Binder variants against the bacterial glycine cleavage system H protein

The target was the bacterial glycine cleavage system H protein: MKFTEEHEWLREEDGEMVVGITIHAAEQLGDVVFVELPEEGTVVSKDDEVVVIESVKAASDILAPVDGEITEVNSALADNPSLVNEDPQGDAWFFKMKISDPSQLDEFMDEAGYQKFIG

The starting design was this minibinder: SARGIAVRLMKGLRERVAEDRLEAAVKELGERFRRIVREARSDEEVIRRGLRAFEEVLAKAQQ

In silico complex, binder last:
Amino acid sequence: MKFTEEHEWLREEDGEMVVGITIHAAEQLGDVVFVELPEEGTVVSKDDEVVVIESVKAASDILAPVDGEITEVNSALADNPSLVNEDPQGDAWFFKMKISDPSQLDEFMDEAGYQKFIG
Amino acid sequence: SARGIAVRLMKGLRERVAEDRLEAAVKELGERFRRIVREARSDEEVIRRGLRAFEEVLAKAQQ
């Protein structure tokens, strides 16, 4: 599992990348009230805005961690956004994507590095 | 397009609603947007119903 400085986690599954936010990020957001998911098939570049998360406190974005194509979204989050607070690193995965260039993963942290990064 | 309308309207609530009423207003607008997105058949419907929901939630929060 890899982690970004934007508090995203990335997990490989059957040749695709599954993307969500960390427990740390979910705690910083507070109560999530709305999630705007991308369309499946959307082609993205690294740092494109992909998901919007609205909480009581603020709006936040999930950015595309790498170049690729969105293949699946977790529609449960549109119906039940509080799942982001309840199980951010499990059931509340946001989207899956095919990656154009796997070398873009080389800069990301492992779990130990991420824990050190957040302090 | 309809994408991003929720962000703009939530920002509008945060700018216009007093702190002691803001949590309830944001949660109510969020609930309404989830229903609108689930039911709407076009971007135009999302925008139109979203604006109406915003106006109603704002009016209630300012009573």

All structures and changes in binding described here were predicted computationally, and none was confirmed by measurement.

Trial 1 made two replacements in the binder, V7R and R38K. Val7, in the first helix, had rested against target Val52, and Arg38, in the second, had formed a salt bridge with target Asp79. The pair was likely an improvement on the start and became the reference, the design to build on and compare against. Arg7 formed salt bridges with target Glu54 and Asp61, lay against Ala59 and hydrogen-bonded to the Ser60 backbone. Lys38 only grazed Asp79, and binder Gly4 lost a backbone hydrogen bond to target Glu36. Placing a positive charge among acidic residues plausibly helped, although neither replacement was tested alone.

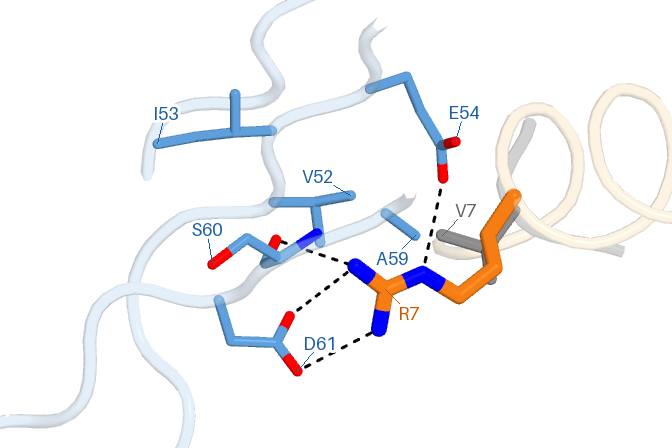
V7R near target Val52, Glu54, Ala59, Ser60 and Asp61, with the old side chain in gray, the new one in orange and the target's residues in blue. The close-ups each come from a single predicted structure, whose polar contacts are dashed; the description keeps to bonds found in a majority of the models.

Trial 2 made K27R in the second helix, where Lys27 had lain against target Asp31 and Val56 and paired with the aspartate's charge. The predicted outcome was a gain of affinity, and the replacement was kept. Arg27 made the same contacts, perhaps with better geometry from its broad guanidinium group. Elsewhere, binder Gly4 regained its bond to target Glu36 and binder Arg7 met target Val52, while binder Val26 eased away from target Val33.

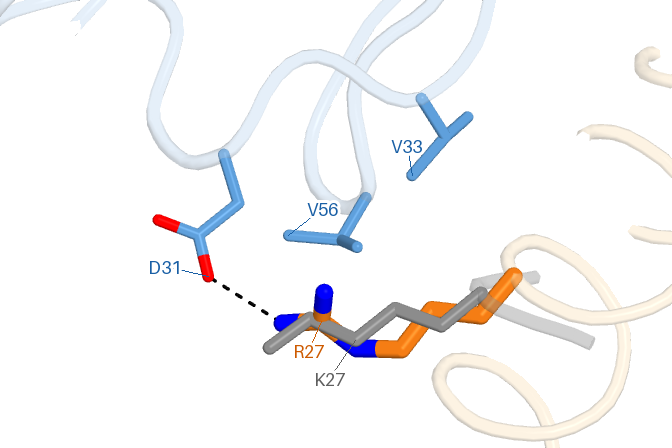
K27R with target Asp31, Val33 and Val56.

Trial 3 made G30K in the same helix, where Gly30 had only brushed target Val33 and Phe34. In short, binding was likely far worse, and the reference stood. The variant could not be placed on the target with confidence. The helix probably ran too close to the target here to admit a long, charged side chain.

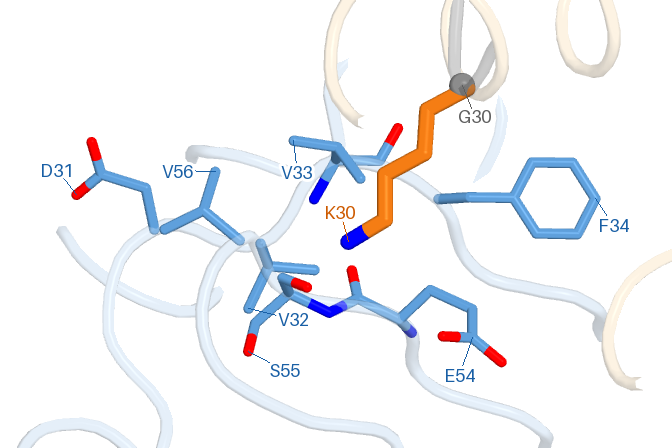
G30K laid onto the earlier design's pose, with target Asp31, Val33, Phe34, Glu54 and Val56.

Trial 4 made R3I in the binder's opening loop. Arg3 had lain along target Glu36, forming a salt bridge with it and a hydrogen bond to the target's Val50 backbone. By the model's reckoning, the variant was a far weaker binder than the reference, and it was dropped. Ile3 scarcely reached Glu36, and binder Gly4 lost its bond to that residue. A short, branched hydrocarbon could replace none of arginine's polar contacts, which probably explained the loss.

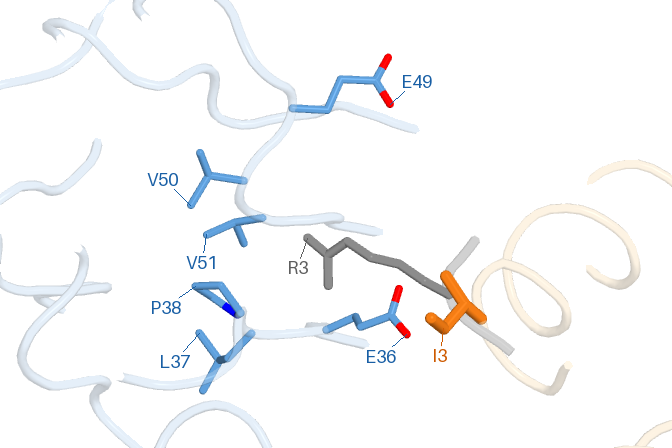
R3I with target Glu36, Leu37, Glu49 and Val50.

Trial 5 made R3H, again replacing the arginine that held target Glu36 and the Val50 backbone. This was likely a wash, and Arg3 stayed. His3 hydrogen-bonded to Glu36, although binder Gly4 lost its own bond there and binder Arg7 left target Val52. A polar link to the glutamate apparently sufficed without a salt bridge.

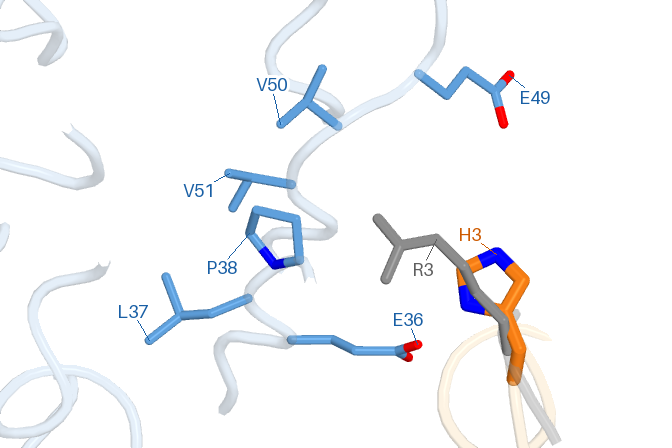
R3H with target Glu36, Leu37, Glu49 and Val50.

Trial 6 made R34Q in the second helix. Arg34 had hydrogen-bonded to the backbone of target Val33 and stretched across Phe34 and Pro81. A loss of affinity was predicted, so the reference was unchanged. Gln34 kept the hydrogen bond and the proline contact but no longer covered Phe34. Binder Arg27 gained contact with target Val33, while binder Arg3 lost its salt bridge. Arginine's long, flat-ended side chain may have mattered for its packing as well as its hydrogen bond.

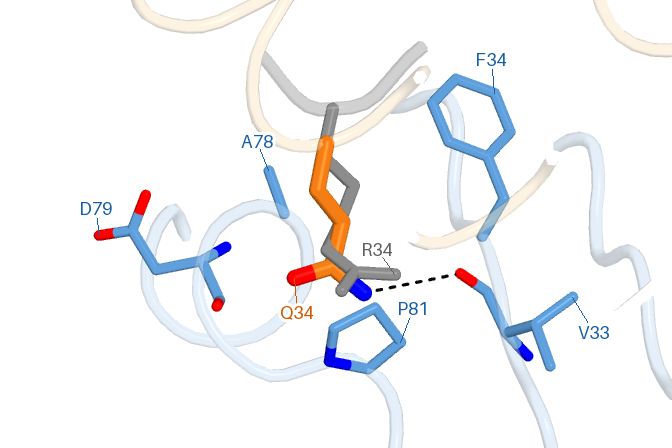
R34Q with target Val33, Phe34 and Pro81.

Trial 7 made G30A, at the glycine that had skimmed target Val33 and Phe34. The upshot was likely better binding, and the variant became the reference. Ala30 settled against Val33, although binder Arg3 lost its salt bridge to target Glu36 and binder Val37 lost contact with target Phe34. A methyl group probably filled a gap too small for lysine, and alanine's greater preference for helices may also have helped.

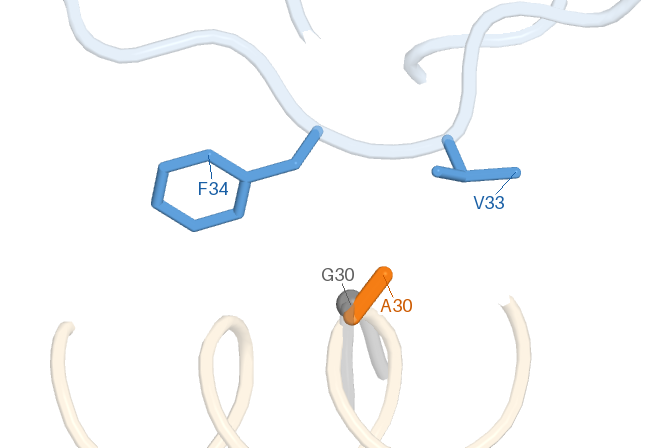
G30A with target Val33 and Phe34.

Trial 8 made F33M in the second helix, where binder Phe33 had leaned on target Phe34. The model rated the variant a stronger binder than the reference, and it was carried forward. Met33 touched the same ring, so the contacts alone did not explain the gain. A flexible side chain may simply have fitted more comfortably than a rigid one.

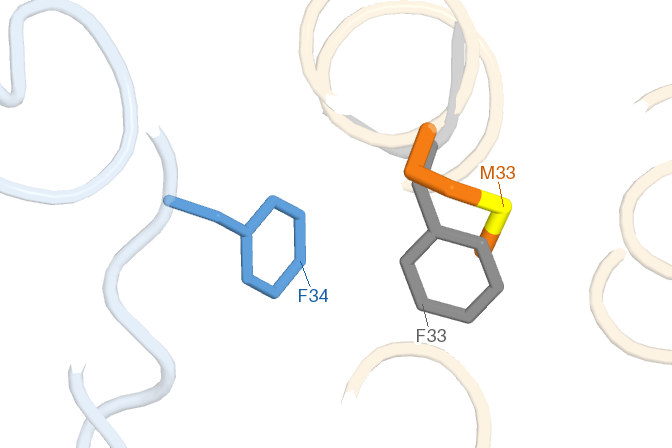
F33M with target Phe34.

Trial 9 combined A2H and M10Y. Ala2, in the opening loop, had made only glancing contact with target Glu36, while Met10, in the first helix, had rested on target Glu54. The pair was likely a large setback and was discarded. His2 remained at the fringe, and Tyr10 touched both Phe34 and Glu54 on the target. Binder Arg7 left target Val52, and binder Glu23 came near the similarly charged target Asp31. That repulsion or a poorly accommodated tyrosine could have contributed, but the effects of the two replacements could not be separated.

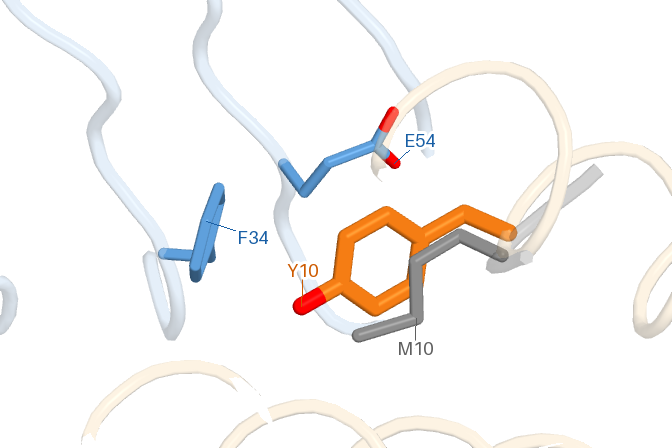
M10Y with target Phe34 and Glu54.

Trial 10 made R7H. In the reference, Arg7 had formed salt bridges with target Glu49 and Asp61 while lying over Val52. The prediction was essentially no change in affinity, and Arg7 was retained. His7 sat against target Val52 and Glu54 and hydrogen-bonded to the latter. Binder Met10 also reached target Phe34, and binder Lys38 paired with target Asp79. Together, these contacts may have offset the lost salt bridges.

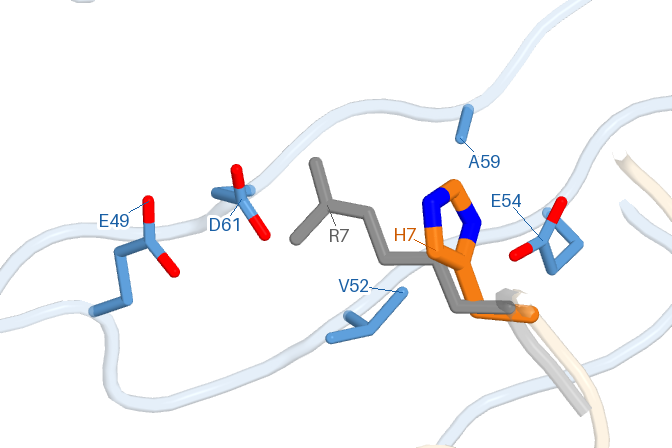
R7H with target Glu49, Val52, Glu54 and Asp61.

Trial 11 combined M10F and K38R. Met10 had lain against target Glu54, and Lys38 had hardly reached target Asp79. In brief, binding was likely unchanged, and neither replacement was kept. Phe10 touched target Phe34 and Glu54, Arg38 formed a salt bridge with Asp79, and binder Arg14 gained a hydrogen bond to the target's Lys57 backbone. The added contacts thus brought no predicted benefit. An aromatic ring seemed tolerable at position 10, at least alongside Arg38, though opposing effects could have cancelled.

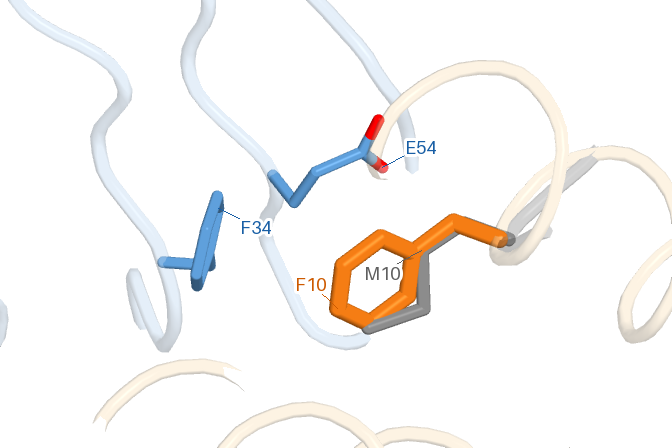
M10F with target Phe34 and Glu54.

Trial 12 made M33Y, at the methionine that had nestled against target Phe34. As modelled, the variant bound far more weakly than the reference, so Met33 stayed. Tyr33 still touched Phe34, while binder Glu23 came close to the negative charge of target Asp31. Since methionine had also outranked phenylalanine, the site probably disfavored a rigid ring, and tyrosine may have added the cost of burying a hydroxyl.

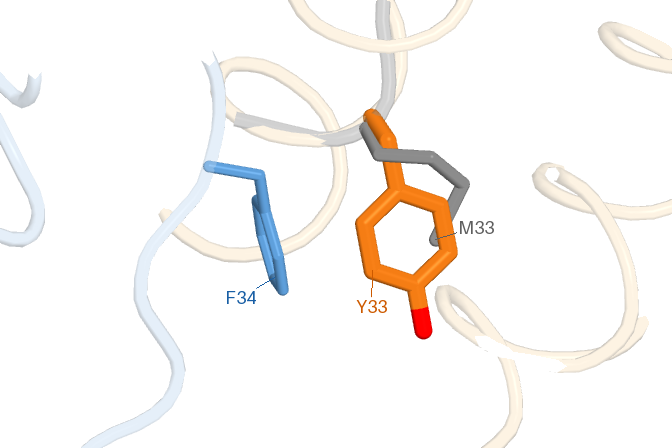
M33Y with target Phe34.

Trial 13 made R3M. In this reference, Arg3 had lain against target Glu36 and hydrogen-bonded to the backbones of Leu37 and Val50. The replacement was likely a setback and was not kept. Met3 preserved the Glu36 contact but neither hydrogen bond, while binder Arg14 gained a bond to the target's Lys57 backbone. Taken with isoleucine and histidine, this suggested that position 3 needed a hydrogen-bonding side chain, with length alone only a partial substitute.

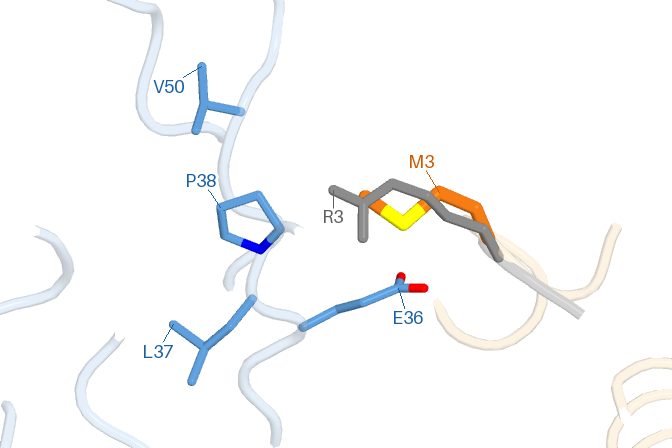
R3M with target Glu36, Leu37, Pro38 and Val50.

Trial 14 made V26E in the second helix, where Val26 had lightly touched target Val33, Ser55 and Val56. The predicted outcome was a large loss of affinity, and the reference stood. No reliable bound arrangement emerged from which to read new contacts. A carboxylate was probably costly to bury beside the target's valines, particularly on an already acidic surface.

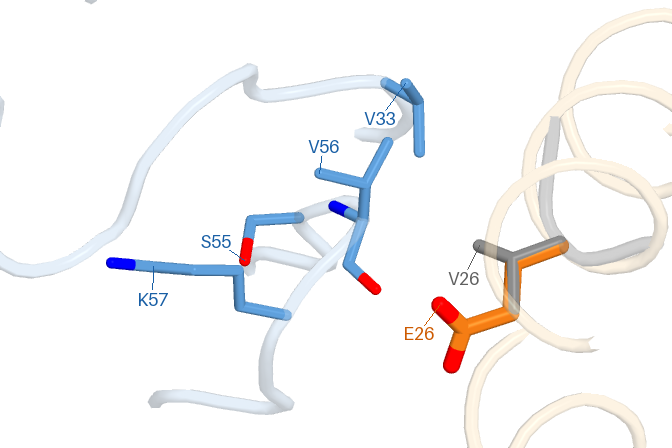
V26E laid onto the earlier design's pose, with target Val33, Ser55, Val56 and Lys57.

Trial 15 made R52A in the third helix, where Arg52 had had no consistent contact with the target. The short version was likely no change in binding, and the arginine stayed. Ala52 made no lasting contact either, although binder Lys38 gained a salt bridge with target Asp79. The position presumably lay too far from the interface to matter much.

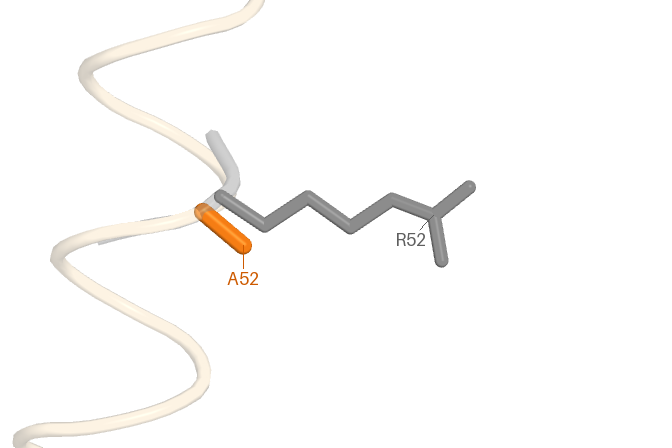
R52A, with no target residue close enough to be drawn.

Trial 16 made G4K in the opening loop, where the backbone of Gly4 had hydrogen-bonded to target Glu36. By the model's reckoning, the variant bound about as well as the reference, which was retained. Lys4 kept that bond, formed a salt bridge with target Glu49 and touched Val52. However, binder Arg3 lost its bonds to the target's Leu37 and Val50 backbones, so the loop seemed to have traded one set of contacts for another.

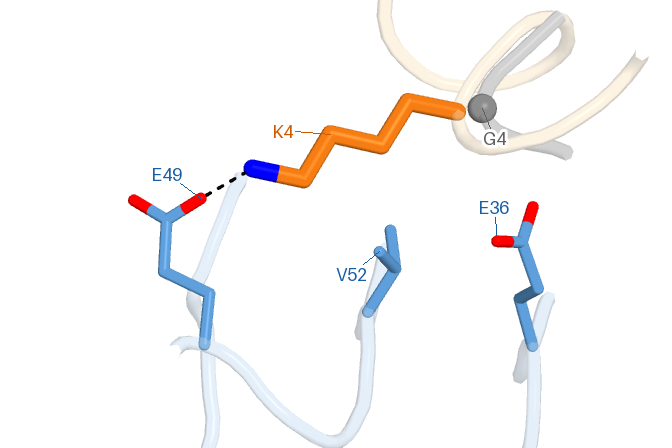
G4K with target Glu36, Glu49 and Val52.

Trial 17 made R34N, at the arginine that had bonded to the target's Val33 backbone and covered Phe34 and Pro81. This was likely a setback, and Arg34 remained. Asn34 kept the hydrogen bond and the Phe34 contact but lost Pro81. Glutamine and asparagine had each given up one of the two rings, suggesting that arginine's reach was needed to span both.

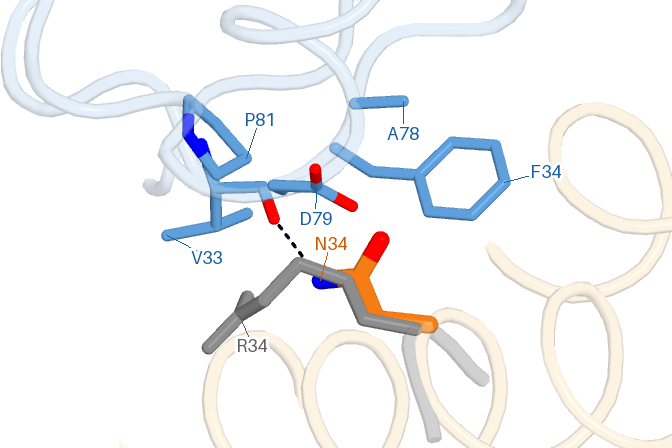
R34N with target Val33, Phe34 and Pro81.

The best design overall was the reference established in trial 8, carrying V7R, K27R, G30A, F33M and R38K. It had a confidently modelled interface and was predicted to bind far better than the start.

Its sequence was: SARGIARRLMKGLRERVAEDRLEAAVRELAERMRRIVKEARSDEEVIRRGLRAFEEVLAKAQQ

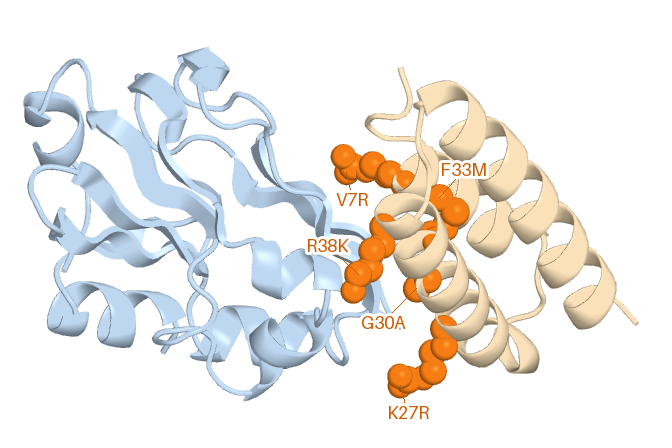
The whole final complex, with the target in pale blue, the binder in pale orange and the side chains that differ from the start as orange spheres.

Overall, the predictions favored a binder that fitted closely around target Val33 and Phe34 and offered basic or hydrogen-bonding side chains to the surrounding acidic surface. At the center, they preferred modest nonpolar residues on the binder: alanine at position 30, methionine at 33 and valine over glutamate at 26. Binder Ala6 also lay against target Phe34, though it was never varied.

Around that center, the predictions favored arginine at binder position 27, facing target Asp31 and Val56, and at 34, spanning target Phe34 and Pro81 while bonding to the Val33 backbone. Arginine or histidine served at position 3, beside target Glu36, and at 7, over target Val52 and its acidic neighbors. Binder Met10 rested on target Glu54, and neither pair of replacements that made it aromatic improved the predicted binding. Binder Arg14 paired with the same glutamate and bonded to the target's Ser55 and Val56 backbones, but its importance went untested.

The predictions argued against a long, charged side chain at binder position 30, an acid at 26, an aromatic ring (especially tyrosine) at 33, nonpolar residues at 3, shorter amides at 34 and the combination of His2 with Tyr10. Extra salt bridges from positions 4 and 38 came with no net predicted gain, so a new contact was best judged together with what changed around it.